Nanobody edits against quinol monooxygenase YgiN

The target is quinol monooxygenase YgiN from Actinomycetes, shown here as: MHVLAEVRIGDLEQFLDVFADEGLGVRKGHGCRGTQVFTPADEDGRVVVLLDFPDHAAFEAFRTDPDAPPVMRRGGAQGPPTFTVLERVGVFPH
The starting design is a nanobody (VHH), numbered sequentially along the chain: QVQLQESGGGLEQPGGSLRLSCATSGVPISKYLMGWYRQAPGKQRELVATFWYEDIVWYADFVEGRFTISRDNAKNTVYLQMNGLRPEDTAVYYCHAQDDSLTKLVPPEYWGQGTQVTVSS

In silico complex, binder last:
Amino acid sequence: MHVLAEVRIGDLEQFLDVFADEGLGVRKGHGCRGTQVFTPADEDGRVVVLLDFPDHAAFEAFRTDPDAPPVMRRGGAQGPPTFTVLERVGVFPH
Amino acid sequence: QVQLQESGGGLEQPGGSLRLSCATSGVPISKYLMGWYRQAPGKQRELVATFWYEDIVWYADFVEGRFTISRDNAKNTVYLQMNGLRPEDTAVYYCHAQDDSLTKLVPPEYWGQGTQVTVSS
């Protein structure tokens, strides 16, 4: 199950440092299997994250974890992320 | 259609208090992440306080315990109680509603027109 997250941030390096360390602990604790992080091509101050969770229950436990907001604040998040649950309908490897 | 209408702004002295209200119509506020932002002249809009999931609340560091966000789902209204006001709190305060349905790409957000808060120096 994939989830697309968007969040406003103050500093990309600060965000990535926390995301890779403390943030990894929170995500793995809820069974997250991987992430990819993007920025919009012509916009600084936002990140887009593609999250991979085993099921909806794991994502809901992550989304509602009260330990996540303090970690996000240390990463320079300027508010809660927004989430969009995605359904994978195809994979085309090359 | 979501409509947000702020009220309760005004002129106060340092140390004073104001209670902002955001009357919401068109949708139940329980379906949205409701929050307050502010914008001072020449500055970017910044988060003041917002609900996260359920009753978890995110406050900006500058709030320093002085402000409290609350809501009344039956009245479809969100509040910001502002105590210990300082001149640097002078700004336009905006009510904000963020779609939290998990079903929309670029989840929509809605803004009120804002209410002016002025704290004399």
């Amino acid at each position: 199950m994939h989830v697309l997250a968007e969040v406003r941030i103050g500093d990309l390096e600060q965000f990535l440092d926390v995301f890779a360390d403390e943030g990894l602990g929170v995500r793995k604790g809820h069974g997250c299997r991987g992430t990819q992080v993007f920025t919009p091509a012509d916009e600084d101050g936002r990140v887009v994250v593609l999250l991979d969770f085993p099921d909806h229950a794991a994502f809901e436990a992550f989304r509602t974890d009260p330990d996540a907001p303090p970690v996000m604040r240390r990463g320079g998040a300027q508010g809660p992320p927004t989430f969009t649950v995605l359904e994978r309908v195809g994979v085309f490897p090359h | 259609q979501v409509q947000l209408q702020e009220s309760g702004g005004g002129l106060e002295q340092p140390g004073g208090s104001l209670r902002l209200s955001c009357a919401t119509s068109g949708v139940p506020i329980s379906k949205y992440l409701m929050g307050w932002y502010r914008q001072a002249p020449g500055k970017q809009r910044e988060l003041v306080a917002t609900f996260w999931y359920e009753d978890i609340v995110w406050y900006a560091d500058f709030v320093e315990g002085r402000f409290t966000i609350s809501r009344d789902n039956a009245k479809n209204t969100v509040y910001l109680q502002m105590n210990g006001l300082r001149p640097e709190d002078t700004a336009v305060y905006y009510c904000h509603a963020q779609d939290d349905s998990l079903t929309k790409l670029v989840p929509p957000e809605y803004w009120g027109q804002g209410t002016q808060v002025t704290v004399s120096s």
All structures here are computed, and every change in binding is a prediction rather than a measurement.

1. The first mutant carries W52F in CDR2 and L102W in CDR3, and its modelled interface deteriorates. In the parent, here the starting design, Trp52 hydrogen-bonds to the backbone of the target's Arg63 and lies against Pro69, Met72, Pro80 and Pro81. Phe52 keeps only the three prolines, probably in part because its side chain has no polar group to form that hydrogen bond. Trp102 retains Leu102's contacts with Arg63, Phe83 and Val85 and adds Phe59 and Glu60, but this does not rescue the pair. The parent is unchanged.

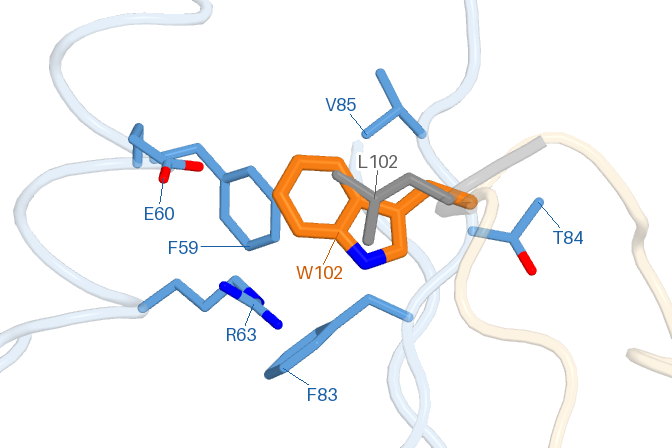
Close-up of L102W, old side chain gray and new one orange, with the target's Phe59, Glu60, Arg63, Phe83, Thr84 and Val85 in blue. In every panel, a dashed line is a polar contact in that particular model; a bond that most other predictions lack is treated as absent in the text.

2. P107E, a single edit in CDR3, makes the modelled interface deteriorate sharply. Both Pro107 and Glu107 touch the target's Thr82, so the contact list alone does not explain the size of the loss. Elsewhere, binder residues Thr50 and Leu105 lose their contacts with Pro80 and Thr84, while Leu33, Tyr37 and Leu47 gain some around Gln78 and Pro80. A likely factor is that glutamate brings a negative charge to this spot and finds no positive partner there. The edit is dropped.

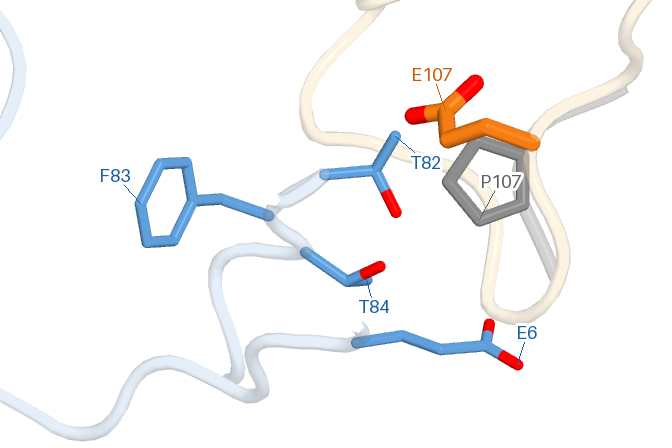
Close-up of P107E with the target's Glu6, Thr82, Phe83 and Thr84.

3. When Phe51 of CDR2 is replaced in F51W, the modelled interface stays about the same. Phe51 sits at the margin of the site, only grazing the target's Pro80, and Trp51 does likewise. One large aromatic side chain has taken the place of another, which may be why so little changes. The parent stands.

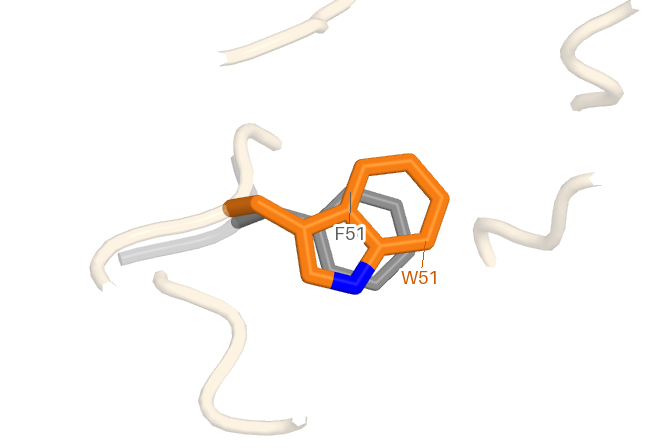
Close-up of F51W, with no target residue near enough to be drawn.

4. W58Y in CDR2 is combined with D100N and L102Y in CDR3, and the modelled interface deteriorates. Trp58 spreads over the target's Pro69, Met72, Arg73, Ala77, Gly79 and Pro80; Tyr58 keeps Pro69 and Arg73, adding a hydrogen bond to Arg73. Tyr102 gains a hydrogen bond to Arg63 but gives up Val85 as a side-chain neighbor. Asp100 forms a salt bridge with Arg63 that Asn100 lacks, as expected of a neutral side chain. The three edits cannot be separated, and none is kept.

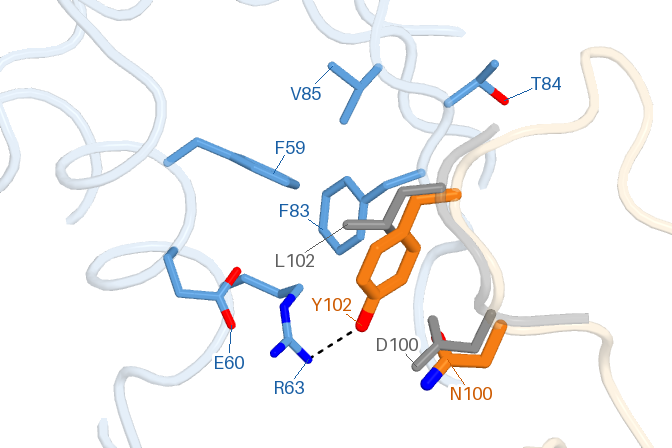
Close-up of D100N and L102Y with the target's Phe59, Glu60, Arg63, Phe83, Thr84 and Val85.

5. The next mutant, Y53R in CDR2, leaves the modelled interface essentially level with the parent. Tyr53 lies against the target's Arg63 and Thr64. Arg53 holds both contacts and forms a salt bridge with Glu60, but it also brings its positive charge close to that of Arg63. The attraction and the repulsion may roughly cancel. Tyrosine remains in the parent.

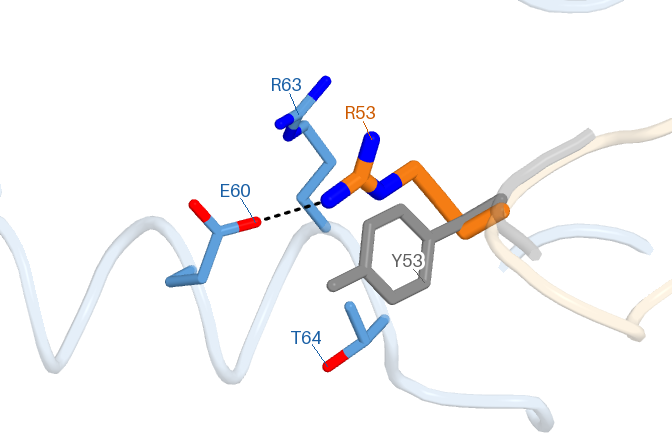
Close-up of Y53R with the target's Glu60, Arg63 and Thr64.

6. W58L, tested alone, produces no clear change in the modelled interface. Leu58 still covers the target's Pro69 and Arg73, but it loses Trp58's reach to Met72, Ala77, Gly79 and Pro80. In exchange, binder residue Leu33 meets Pro80, Leu47 meets Gln78, and the Tyr37 side chain hydrogen-bonds to the backbone of Gln78. These gains may compensate for the smaller side chain. Trp58 stays in the parent for now.

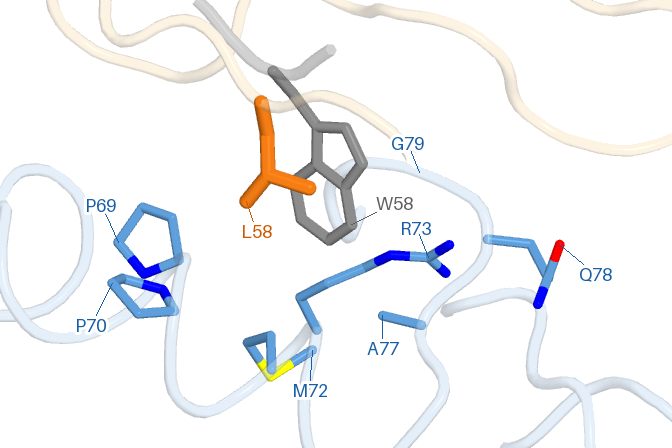
Close-up of W58L with the target's Pro69, Pro70, Met72, Arg73, Ala77, Gln78 and Gly79.

7. P28T in CDR1, W58Y in CDR2 and V106T in CDR3 are made together, and the modelled interface improves. Position 28 has no steady target contact before or after. Tyr58 touches Pro69 and Arg73 only, a smaller footprint than Trp58 had. The most visible gain is at position 106: Val106 makes no steady contact, whereas Thr106 hydrogen-bonds to the target's Glu6 through both its backbone and its side chain. Threonine's hydroxyl, which valine lacks, plausibly helps, although no mutant isolates V106T. All three edits pass into the new parent.

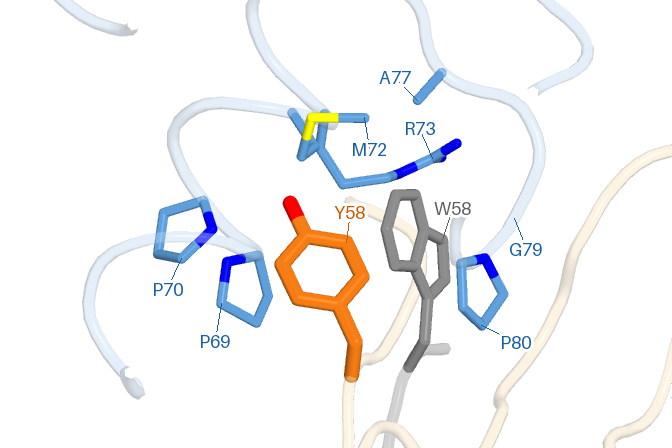
Close-up of W58Y with the target's Pro69, Pro70, Met72, Arg73, Ala77, Gly79 and Pro80.

8. Starting from that new parent, Y58T and L105R together cause the modelled interface to deteriorate sharply. Thr58 keeps Arg73 but loses Pro69. Leu105 rests on the target's Thr84, while Arg105 makes only marginal contact with Leu4, Glu6 and Thr84. Both of Thr106's hydrogen bonds to Glu6 disappear as well. Threonine is probably too small to cover the surface that Tyr58 covers, but the share owed to each edit is unknown. The parent keeps Tyr58 and Leu105.

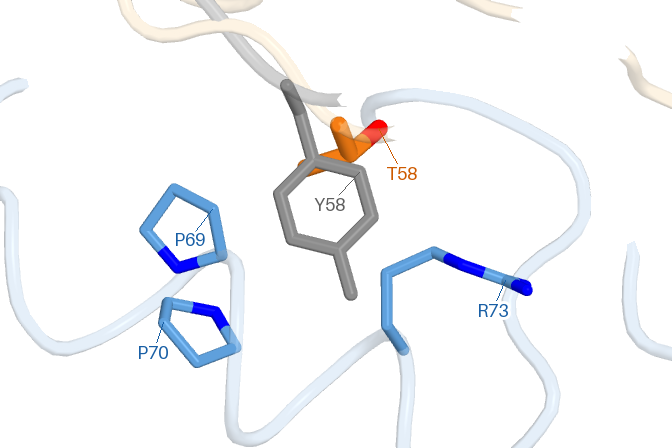
Close-up of Y58T with the target's Pro69, Pro70 and Arg73.

9. A large deterioration of the modelled interface follows from Y53F and Y58K, two CDR2 edits made at once. In the parent, Tyr53 touches the target's Arg63, Thr64 and Phe83 and its side chain hydrogen-bonds to the backbone of Pro81; Tyr58 lies on Pro69 and Arg73. The model finds no dependable placement for this mutant, so its new contacts cannot be read. Lys58 would put a positive charge where Arg73 already supplies one, a plausible source of trouble. Neither edit is adopted.

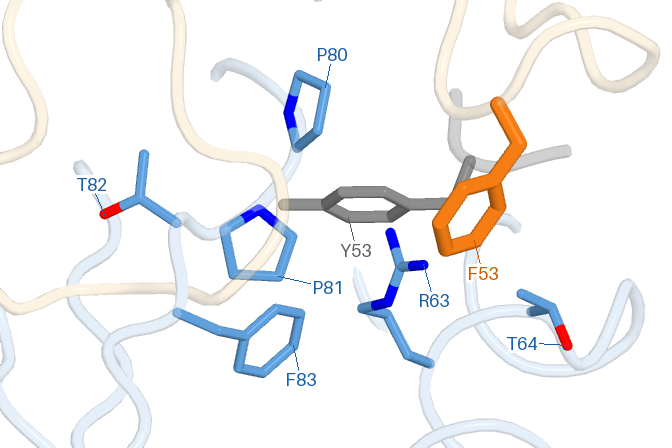
Close-up of Y53F, laid onto the earlier design's pose, with the target's Arg63, Thr64, Pro80, Pro81, Thr82 and Phe83.

10. W52F returns, now with Q98S and E109D in CDR3, and the modelled interface again deteriorates, this time severely. The parent's Trp52 covers the target's Pro69, Met72, Gly79, Pro80 and Pro81, Gln98 touches Thr82, and Glu109 forms a salt bridge with Arg8. The mutant has no reliable predicted pose in which to check these contacts. Every replacement is smaller than the side chain it displaces, so lost reach is a reasonable suspicion, but the edits cannot be ranked. The parent is retained.

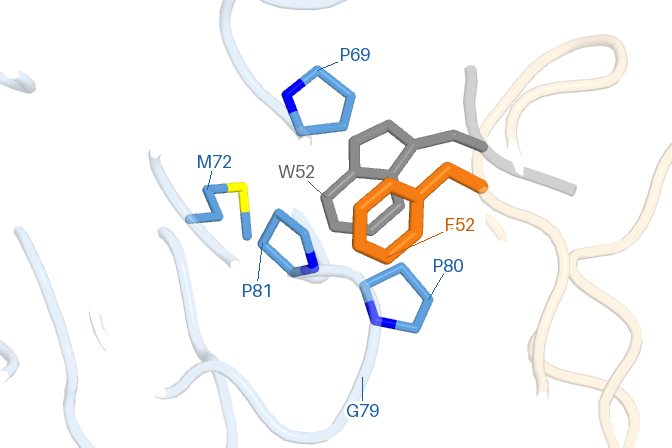
Close-up of W52F with the target's Pro69, Met72, Gly79, Pro80 and Pro81.

11. Y58I is a single edit, and with it the modelled interface improves. Ile58 rests on the same two target residues as Tyr58, Pro69 and Arg73, while binder residue Thr50 loses its contact with Pro80. The contact list therefore shows no obvious gain. One possible reason is that isoleucine is wholly apolar and suits the surface beside Pro69 without bringing a hydroxyl group along. Ile58 enters the parent.

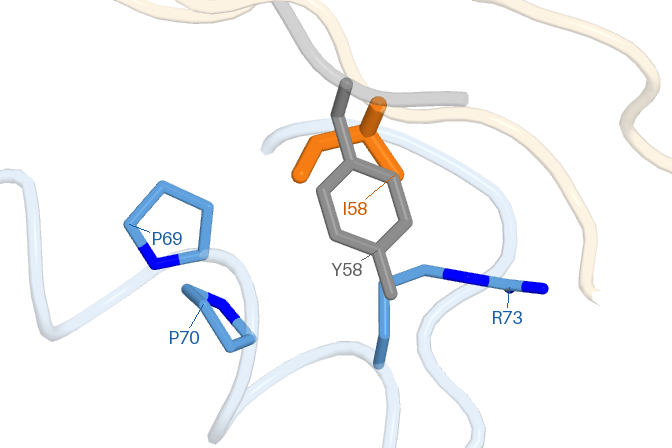
Close-up of Y58I with the target's Pro69, Pro70 and Arg73.

12. F51L, also made alone, sends the modelled interface into a steep deterioration. Phe51 only grazes the target's Pro80, so its direct contacts do not account for the loss, and the mutant has no trustworthy pose to examine. Leucine lacks the aromatic ring that phenylalanine and the earlier, neutral Trp51 share; that ring may matter more to the nanobody's own loop than to the target. Phe51 stays.

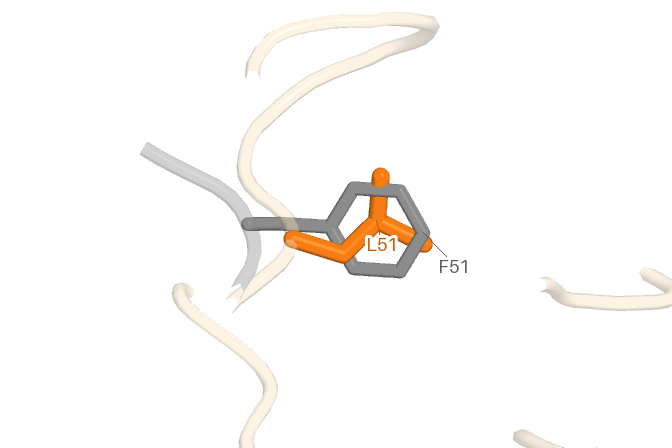
Close-up of F51L, laid onto the earlier design's pose, with no target residue near enough to be drawn.

13. Two CDR2 edits, T50D and I56T, are combined, and the modelled interface deteriorates. Ile56 lies against the target's Pro66 and Pro69, whereas Thr56 reaches only Pro69. Position 50 stays marginal, with Asp50 grazing Gly79 and Pro80 where Thr50 grazed Pro80 alone. Trp52 picks up Arg73, which is not enough to compensate. Threonine is smaller and more polar than isoleucine, a poorer match for prolines, though T50D may share the blame. The parent is unaltered.

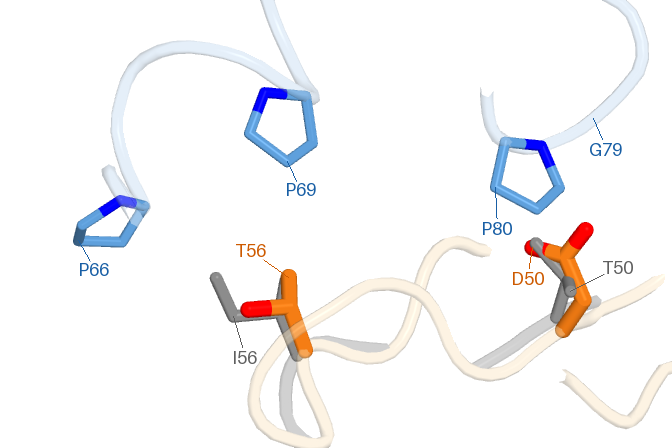
Close-up of T50D and I56T with the target's Pro66, Pro69, Gly79 and Pro80.

14. D55T and I58W in CDR2 join Q98K in CDR3, and the result is a severe deterioration of the modelled interface. Trp58 reaches widely again, over the target's Pro69, Met72, Arg73, Ala77, Gln78, Gly79 and Pro80, and Lys98 hydrogen-bonds to Thr82. Yet the binder shifts on the target: Leu33 loses Pro80, Leu47 loses Arg73, and Tyr37 loses its hydrogen bond to the backbone of Gln78. The bulk of tryptophan may be hard to fit beside those neighbors, but no single edit can be blamed. The parent keeps Ile58.

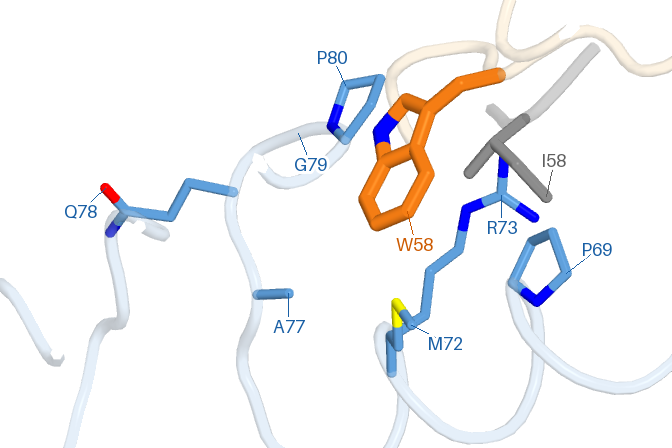
Close-up of I58W with the target's Pro69, Met72, Arg73, Ala77, Gln78, Gly79 and Pro80.

15. With W52L in CDR2, and K104N and E109D in CDR3, the modelled interface deteriorates by a wide margin. At stake in the parent are Trp52's broad cover of the target's Pro69, Met72, Gly79, Pro80 and Pro81, the hydrogen bond from Lys104's backbone to Thr84, and the salt bridge between Glu109 and Arg8. No dependable pose emerges to show which of these survive. Leucine is much smaller than tryptophan and probably leaves part of the proline-rich surface uncovered. All three edits are rejected.

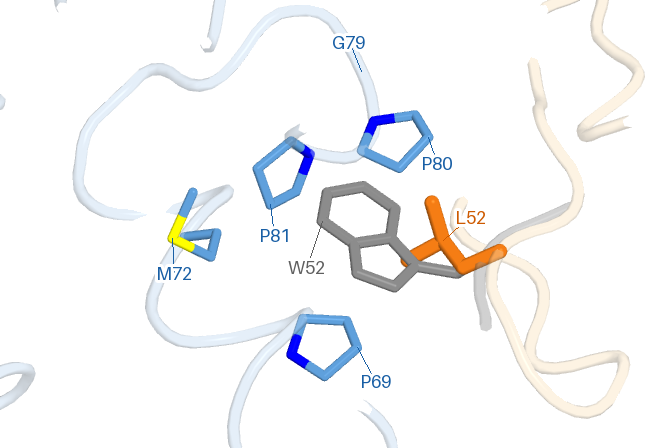
Close-up of W52L, laid onto the earlier design's pose, with the target's Pro69, Met72, Gly79, Pro80 and Pro81.

16. Y53G strips position 53 of its side chain, and the modelled interface holds about level. Tyr53's contacts with the target's Arg63, Pro81 and Phe83 vanish, as does its hydrogen bond to the backbone of Pro81. Meanwhile Asp100 forms a salt bridge with Arg63, Leu102 also touches Arg63, Trp52 reaches Arg73, and binder residue Glu54 no longer sits close to the like-charged Glu60. These changes may offset the lost tyrosine. The parent still carries Tyr53.

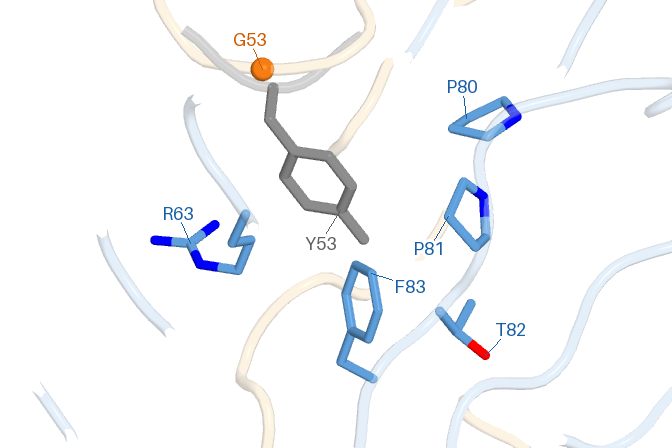
Close-up of Y53G with the target's Arg63, Pro80, Pro81, Thr82 and Phe83.

17. Y53A and E54P, neighbors in CDR2, are made together, and the modelled interface improves. Ala53 and Pro54 each make only slight contact with the target's Arg63, so Tyr53's contacts are given up here too. Trp52 extends to Arg73 and Ala77, and Ile56 exchanges Pro69 for Thr64. Proline also removes Glu54's negative charge from the vicinity of Glu60, which may help; Y53G eased the same clash without a gain, so this is at best part of the answer. Both edits are carried forward.

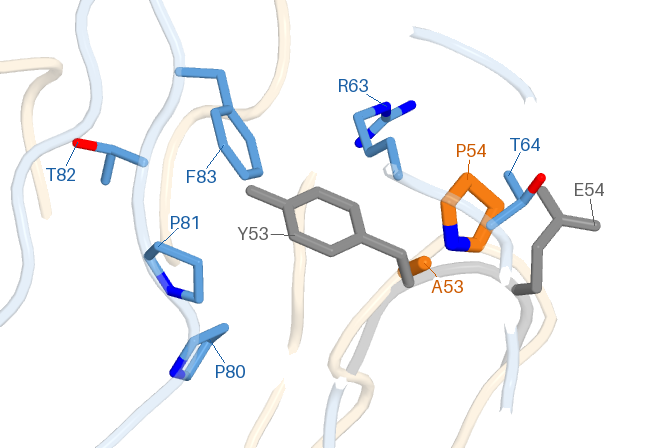
Close-up of Y53A and E54P with the target's Arg63, Thr64, Pro80, Pro81, Thr82 and Phe83.

The last parent is the best design overall, and its modelled interface is far better than that of the start. It differs by P28T, Y53A, E54P, W58I and V106T: QVQLQESGGGLEQPGGSLRLSCATSGVTISKYLMGWYRQAPGKQRELVATFWAPDIVIYADFVEGRFTISRDNAKNTVYLQMNGLRPEDTAVYYCHAQDDSLTKLTPPEYWGQGTQVTVSS

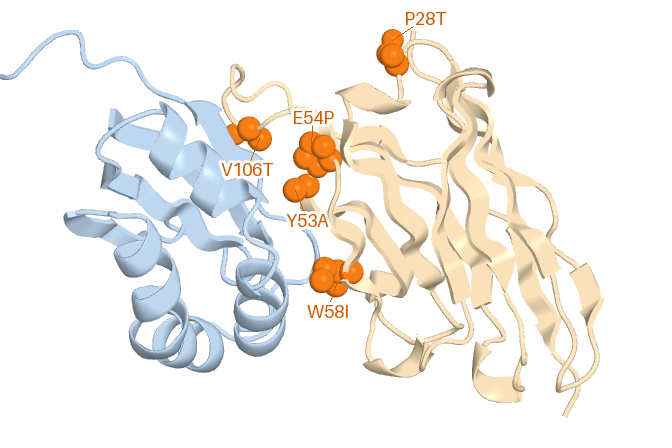
The whole final complex, target pale blue and binder pale orange, with the side chains that differ from the start as orange spheres.

What this target wants from a binder

The predictions favor an apolar CDR2 set against the target's prolines. Trp52 is its center, covering Pro69, Met72, Arg73, Ala77, Gly79, Pro80 and Pro81; phenylalanine and leucine appear there only in losing combinations, so its importance is likely but not isolated. Position 58 favors a mid-sized aliphatic side chain. Isoleucine beats tyrosine in a direct comparison, while threonine, lysine and a return to tryptophan all sit in losing combinations. Ile56 suits Pro66 and Thr64. Position 51 tolerates phenylalanine or tryptophan but not leucine, despite having little target contact.

Position 53 needs no large side chain: arginine and glycine are neutral, and alanine belongs to an improving pair. Proline at 54, from the same pair, avoids a negative charge near Glu60.

In CDR3, the predictions favor Leu102 against Arg63, Phe83 and Val85, Asp100 paired with Arg63, Leu105 on Thr84, and Glu109 paired with Arg8. The replacements tried at these positions all lose, but always alongside other edits. Thr106, facing Glu6, is promising on the same shared evidence. Pro107 is better supported, since glutamate alone there is strongly unfavorable.

The things to avoid are a positive charge beside Arg73, an unpaired negative charge at position 107, and small or polar replacements where the binder covers proline. A wider footprint is no guarantee either: Trp58 touches more of the target than Ile58, yet the best predicted design carries isoleucine.